Client: The target is a TRASH domain-containing protein from Bacillota.

Target sequence: MKLQEVDSSTSYHSGYGAGSGEVIREEYKCPCGNGKVIYEKDDIPGFKETNIYSTCKECDEKFEFGRGTAKEKK

Starting antibody Fv: VH: EVQLVESGGGLVQPGGSLRLSCATSGYYLSGFALHWMRQAPGKGLEWVAGIKIYEGIISYADSVKGRFTISVDKSKNTLYLQMNSLRAEDTAVYYCARLIRPFLEYPEHNRDVWGQGTLVTVSS VL: DIQMTQSPSSLSASVGDRVTITCRASQDISYFLNWYQQKPGKAPKLLIYYADRLESGVPSRFSGSGSGTDYTLTISSLQPEDFATYYCQQRSDDKITFGAGTKVEIK

Consultant: Every structure and effect on binding discussed here is a computed prediction, not a laboratory measurement.

Client: Numbering the heavy chain (HC) and light chain (LC) each sequentially, step 1 is HC Y54->F with LC Y31->K. HC Y54 rests on target T50 and I52, LC Y31 on target Y16. Is this a stronger or weaker candidate?

Consultant: Neither; predicted binding seems equivalent, so the starting design remains our baseline. HC F54 keeps both contacts and touches target Y39, while LC K31 has no stable partner. The HC Y54 hydroxyl and LC Y31 ring appear dispensable.

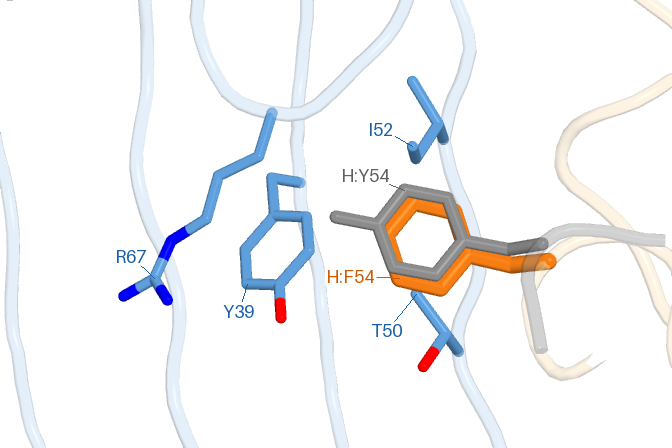
HC Y54->F, with the old side chain gray, the new one orange, and target Y39, T50, I52 and R67 blue. Each close-up shows one of several predicted models, with close polar atoms joined by dashes; the text goes by what most predictions agree on, which may be fewer bonds.

Client: Step 2 combines HC R101->F, HC P102->Y and LC Y50->F. HC R101 forms salt bridges with target E40 and D42, HC P102 touches target F47, and LC Y50 meets target H13 and Y16. Gain, loss or no real change?

Consultant: A predicted loss. The binder cannot be placed reliably, so there are no contacts to explain it. Two new rings may crowd CDR-H3, the third heavy-chain binding loop.

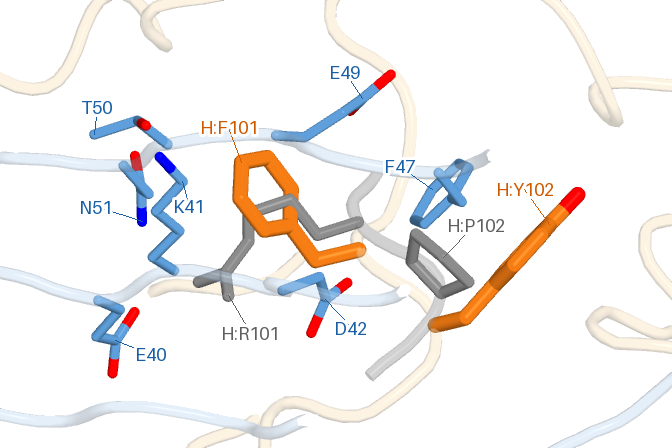
HC R101->F and P102->Y near target E40, D42, F47 and N51.

Client: Step 3 is HC K52->S, HC Y106->H and LC Y31->G. The old residues respectively hydrogen-bond to the target K48 backbone, hydrogen-bond to target R25, and touch target Y16. Is it true, as my colleague thinks, that this binds more poorly than the baseline?

Consultant: Yes, the prediction agrees with your colleague. No dependable arrangement emerges. All three side chains shrink, which may leave gaps, but their effects cannot be separated.

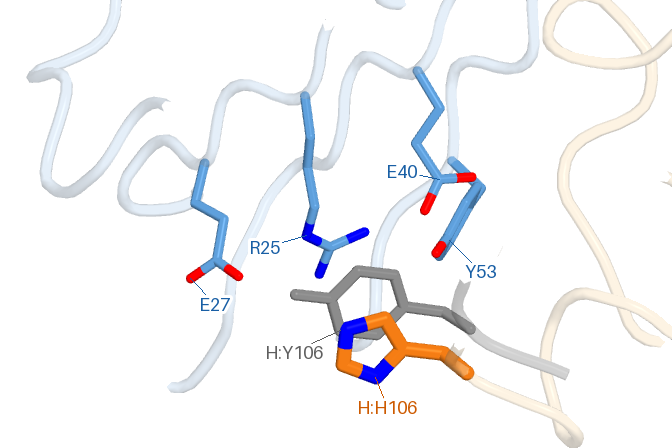
HC Y106->H near target R25, E27, E40 and Y53.

Client: Step 4 pairs HC Y28->F with HC A33->Y. HC Y28 lies against target E64 and K73, HC A33 against target E49. Does this bind more tightly than the baseline?

Consultant: No; modelled binding is weaker, and the geometry is uncertain. Tyrosine may not fit in alanine's space, although the hydroxyl lost at HC 28 could also matter.

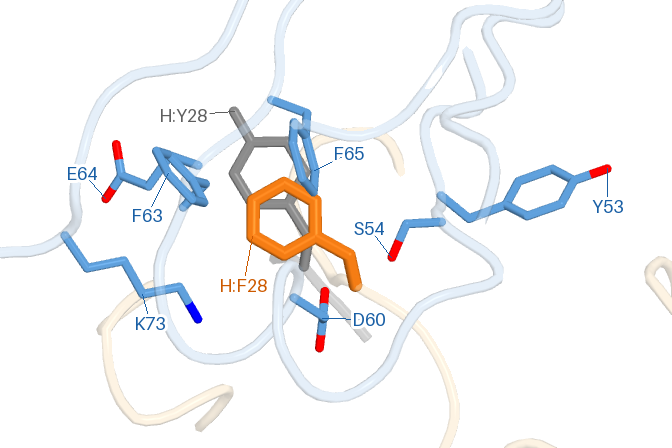
HC Y28->F near target D60, E64 and K73.

Client: Step 5 makes HC S30->F and LC Y31->F. The serine grazes target F65, and the tyrosine leans on target Y16. Is that bad news for binding?

Consultant: Neither good nor bad, as predicted, so the baseline stands. LC F31 still meets target Y16, now joined by LC S30. HC F30 finds no lasting contact, so its extra hydrophobic surface probably goes unused.

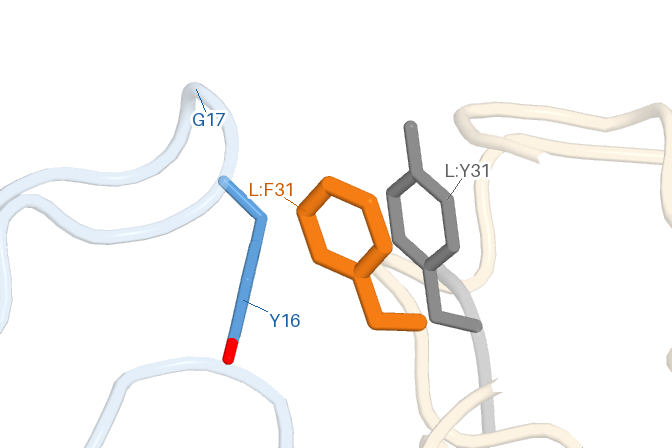
LC Y31->F beside target Y16 and G17.

Client: Step 6 is HC E55->N alone. This CDR-H2 glutamate hydrogen-bonds to both the side chain and backbone of target T50. A gain or a loss, in your view?

Consultant: Seemingly a loss in predicted binding, with no trustworthy placement. Asparagine can form hydrogen bonds too, but it is shorter and neutral, so reach or charge may matter.

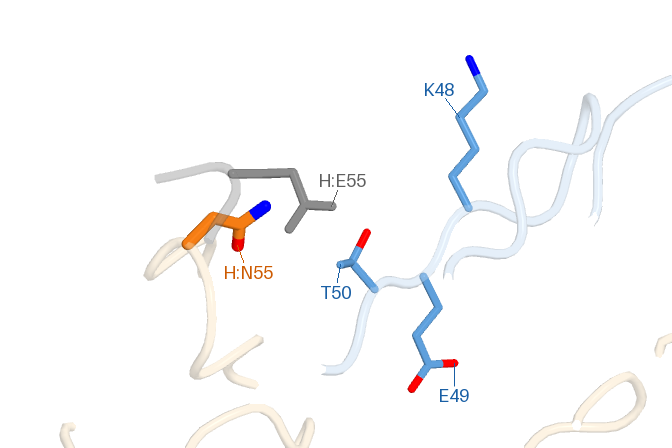
HC E55->N beside target K48, E49 and T50.

Client: Step 7 tries HC E55->T, replacing that same partner of target T50. A stronger or weaker candidate?

Consultant: Weaker, the prediction suggests, and again the complex is poorly defined. Both short, neutral replacements fall behind, supporting the inference that this site prefers glutamate's length or charge.

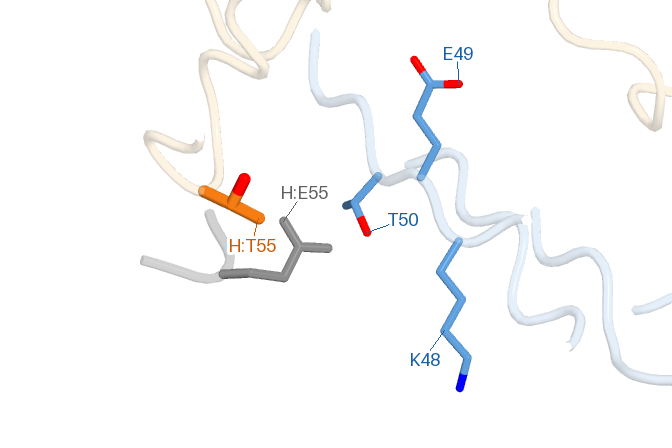
HC E55->T beside target K48, E49 and T50.

Client: For step 8, say we introduce HC L104->S in CDR-H3, where leucine has no consistent target contact. Gain, loss or no real change?

Consultant: A large predicted gain, and this becomes the baseline. HC S104 hydrogen-bonds to target E40. Its neighbour HC E105 gains a backbone hydrogen bond to that glutamate and a salt bridge with target R25. A small hydroxyl probably suits this charged patch better than a greasy leucine, letting the loop settle against the target's strands.

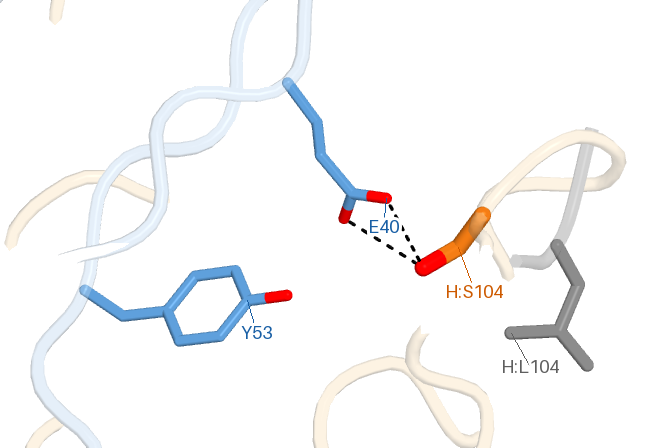
HC L104->S near target E40 and Y53.

Client: Step 9 brings HC F32->Y, K52->Q and H109->Y. HC F32 touches target N51 and Y53, HC K52 bonds to the target K48 backbone, and HC H109 touches target Y53 and T55. Is my colleague right to expect poorer binding?

Consultant: No, it is predicted to bind more strongly, and all three join the baseline. HC Y32 stays on target Y53, and HC Y109 on target Y53 and T55. HC Q52 keeps the backbone bond and adds packing against target E49, while HC Y106 reaches target Y53. Fuller aromatic packing may outweigh losses such as HC E55's bond to the target T50 backbone, but no single substitution can take the credit.

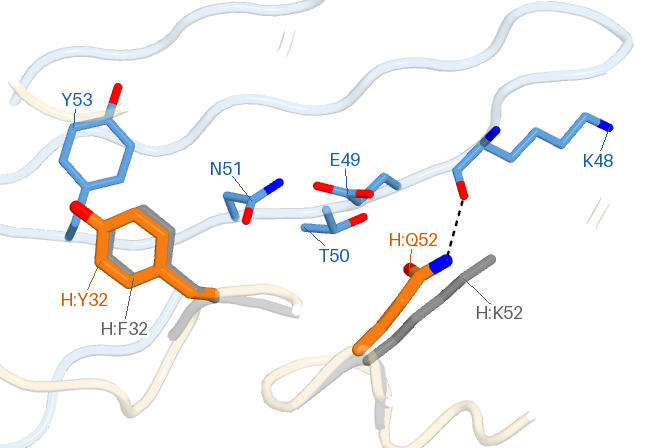
HC F32->Y and K52->Q near target K48, E49, N51 and Y53.

Client: Step 10 is HC A33->G with HC Y54->K. The alanine contacts target E49, the tyrosine target T50 and I52. Is binding tighter than the baseline's?

Consultant: No; computed binding is far weaker, with no reliable docking arrangement. Lysine may be a poor substitute for a ring against hydrophobic target I52, and glycine may loosen CDR-H1.

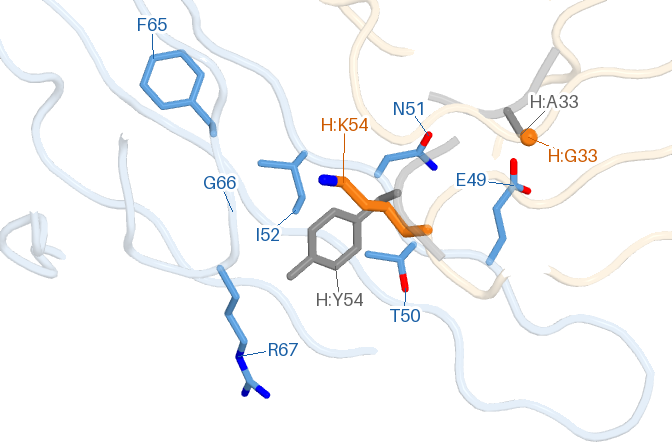
HC Y54->K and A33->G near target E49, T50, N51 and I52.

Client: Step 11 makes HC Y32->I, S104->Y and N110->K. HC Y32 rests on target Y53, HC N110 hydrogen-bonds to it, and HC S104 bonds to target E40. Is this bad news?

Consultant: Yes, very bad news for predicted binding. HC I32 still touches target Y53, but HC Y104 and K110 have no steady partners. Trading small hydrogen-bonding residues for bulky ones likely costs more than new contacts, such as HC S30 with target D60, repay.

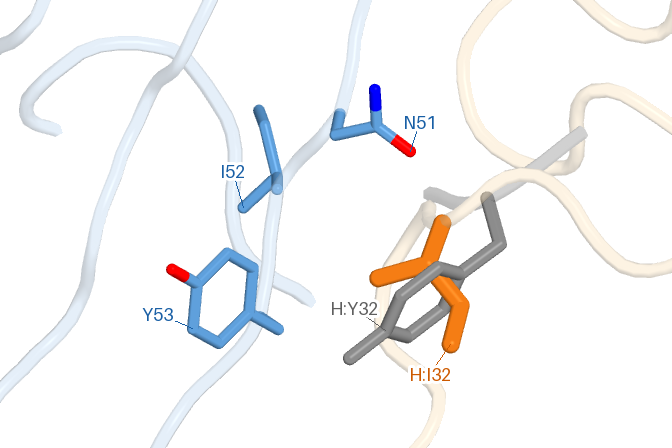
HC Y32->I beside target N51, I52 and Y53.

Client: Step 12 combines HC S30->R, LC Y50->W and LC D93->E. HC S30 and LC D93 only brush target E64 and G46 respectively, while LC Y50 hydrogen-bonds to target H13. Do you see a gain or a loss?

Consultant: Seemingly a large loss in modelled binding. HC R30 sits near target K73, where the positive charges may repel. LC W50 loses hold of target H13, and HC N110 loses its bond to target Y53. A backbone bond between LC E93 and target G46 apparently cannot compensate.

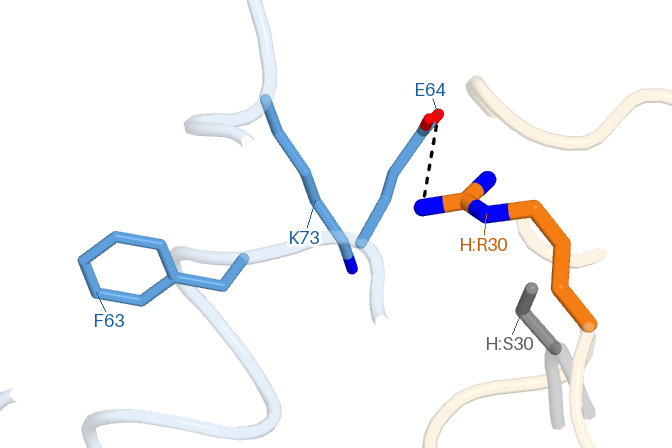
HC S30->R near target F63, E64 and K73.

Client: Step 13 is HC A33->G, HC Y109->F and LC R91->Y. HC A33 touches target E49, HC Y109 covers target Y53 and T55, and LC R91 contacts target F47 and salt-bridges to target E49. A stronger or weaker candidate?

Consultant: Much weaker, by prediction. HC F109 and LC Y91 preserve the packing, but the salt bridge disappears and HC G33 scarcely reaches target E49. Leaving that acid less supported may contribute. Both variants containing HC G33 fare badly, though neither isolates it.

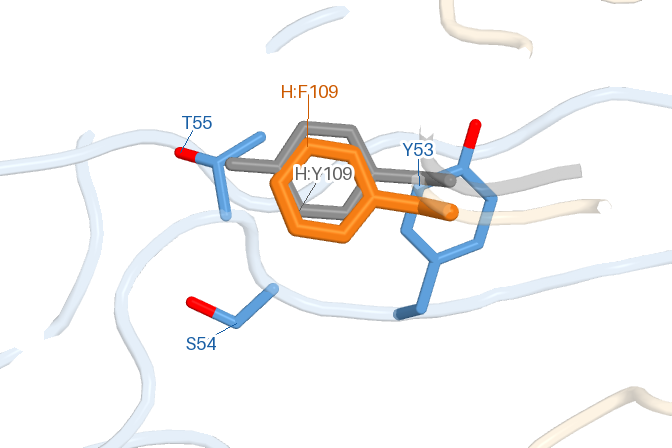
HC Y109->F beside target Y53, S54 and T55.

Client: In step 14, say we introduce HC Y27->R and Y28->S. HC Y27 has no stable target contact, and HC Y28 lies against target K73. Gain, loss or no real change?

Consultant: A predicted gain, and both enter the baseline. HC R27 hydrogen-bonds to the target S54 backbone and lies along target K57. The HC S28 backbone bonds to target D60, and framework residue HC K74 meets target E64. Polar residues seem to suit this charged edge better than two rings.

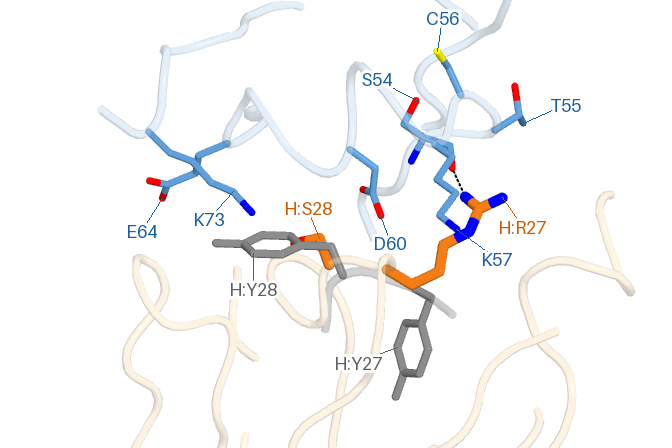
HC Y27->R and Y28->S near target S54, K57, D60 and K73.

Client: Step 15 makes HC G31->T, Y54->M and Y106->E. HC G31 pairs backbones with target I52, and HC Y54 touches target T50, I52 and G66. HC Y106 bonds to target R25 and E27 and contacts target I38, E40 and Y53. Does it bind more poorly, as my colleague thinks?

Consultant: Yes, far more poorly in the prediction, which yields no credible placement. Glutamate at HC 106 could be repelled by target E27 and E40, and branched threonine might disturb the backbone pairing, but the cause is unresolved.

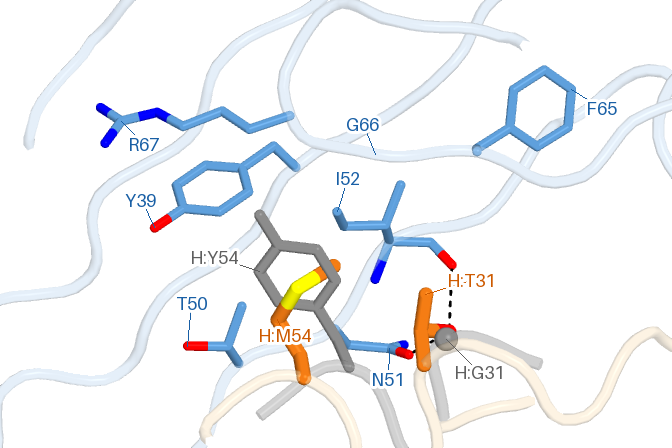
HC Y54->M and G31->T near target T50, I52, F65 and G66.

Client: Step 16 is HC R101->S alone. The arginine salt-bridges to target E40 and D42 and touches target N51. Does this bind more tightly than the baseline?

Consultant: No, predicted binding is essentially unchanged, so arginine stays. HC S101 only skims target D42, E49 and N51. Nearby contacts rearrange: target R25 loses its salt bridge with HC E105 but gains a bond to the HC F103 backbone. The arginine's bridges thus look dispensable in this baseline, so step 2 may reflect added bulk or its other substitutions.

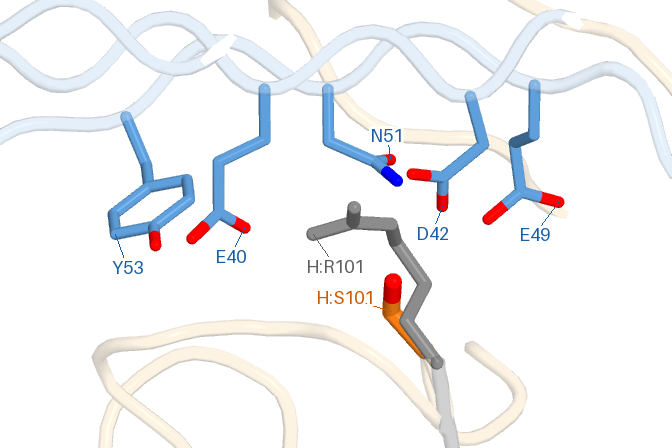
HC R101->S near target E40, D42, E49 and N51.

Client: Step 17 pairs LC R91->P with LC D93->G in CDR-L3. The arginine contacts target F47 and salt-bridges to target E49; the aspartate grazes target G46. Is that bad news?

Consultant: No, it is good news for predicted binding, and both carry forward. LC P91 retains the target F47 contact, LC G93 pairs backbones with target G46, and the HC G26 backbone bonds to target K57. Proline and glycine may shape the loop to fit. The LC R91 salt bridge appears unnecessary here, so its removal alone may not explain step 13.

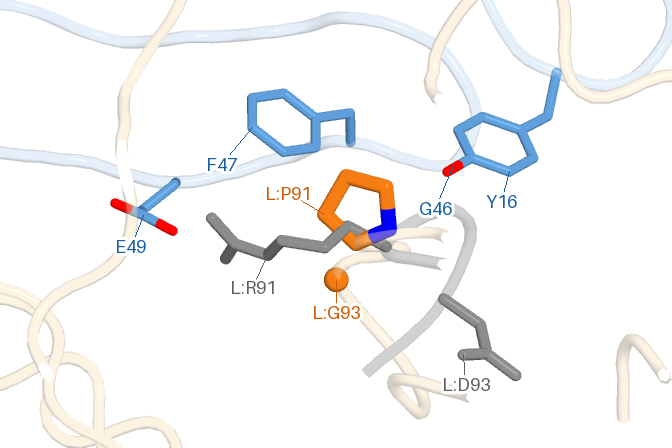
LC R91->P and D93->G near target Y16, G46, F47 and E49.

Client: Step 18 is HC G31->Q, Y54->N and Y106->L. HC G31 pairs with the target I52 backbone, and HC Y54 covers target T50, I52 and G66. HC Y106 now bonds to target E27 and K36 and touches target I38, Y53 and T55. A gain or a loss, in your view?

Consultant: Seemingly a large loss in computed binding. HC Q31 bonds to the target F65 backbone and touches target I52 without the old pairing. HC N54 engages only target T50. HC L106 keeps target I38 and Y53, but its side chain cannot hydrogen-bond. The new bonds probably fail to replace the backbone pairing and two tyrosines.

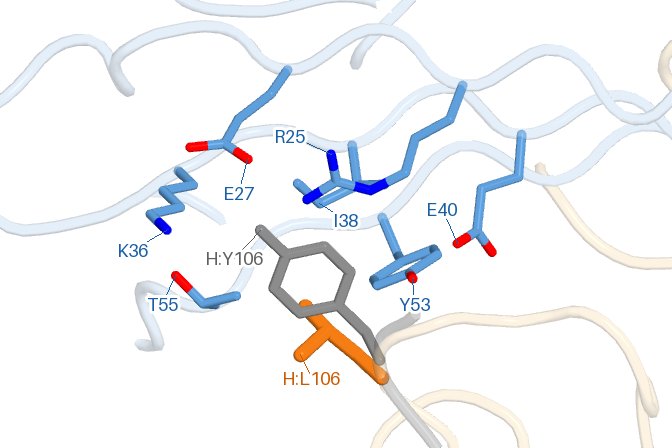
HC Y106->L near target E27, K36, I38, Y53 and T55.

Client: Which design is best overall?

Consultant: The baseline from step 17, predicted to bind far better than the start, with a confidently modelled interface. It carries HC Y27->R, Y28->S, F32->Y, K52->Q, L104->S and H109->Y, plus LC R91->P and D93->G.

Final sequence: VH: EVQLVESGGGLVQPGGSLRLSCATSGRSLSGYALHWMRQAPGKGLEWVAGIQIYEGIISYADSVKGRFTISVDKSKNTLYLQMNSLRAEDTAVYYCARLIRPFSEYPEYNRDVWGQGTLVTVSS VL: DIQMTQSPSSLSASVGDRVTITCRASQDISYFLNWYQQKPGKAPKLLIYYADRLESGVPSRFSGSGSGTDYTLTISSLQPEDFATYYCQQPSGDKITFGAGTKVEIK

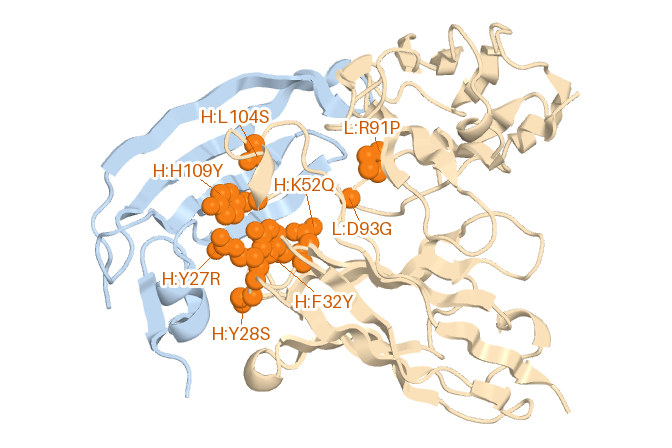
The whole final complex, with the target pale blue, the binder pale orange and side chains that differ from the start as orange spheres.

Client: What does this target want from a binder?

Consultant: The predictions favor a small hydrogen-bonding residue at HC 104 facing target E40, the clearest gain from a lone substitution, with HC E105 beside target R25. At HC 55 they prefer glutamate to shorter neutral residues against target T50.

Grouped substitutions give less certain lessons. They favor aromatic rings at HC 32, 106 and 109 around target Y53, with HC N110 bonding to it, and another ring at HC 54 over target T50 and I52. They also favor hydrogen bonds involving backbones: HC R27, S28, G31 and Q52 with target S54, D60, I52 and K48 respectively, and LC G93 with target G46, while LC P91 rests on target F47.

LC 31 looks tolerant, and HC 101 accepts serine despite losing salt bridges. The predictions argue against bulk at HC 104 and, more tentatively, against replacing HC G31 or A33, removing the rings at HC 54 or 106, or putting a positive charge beside target K73.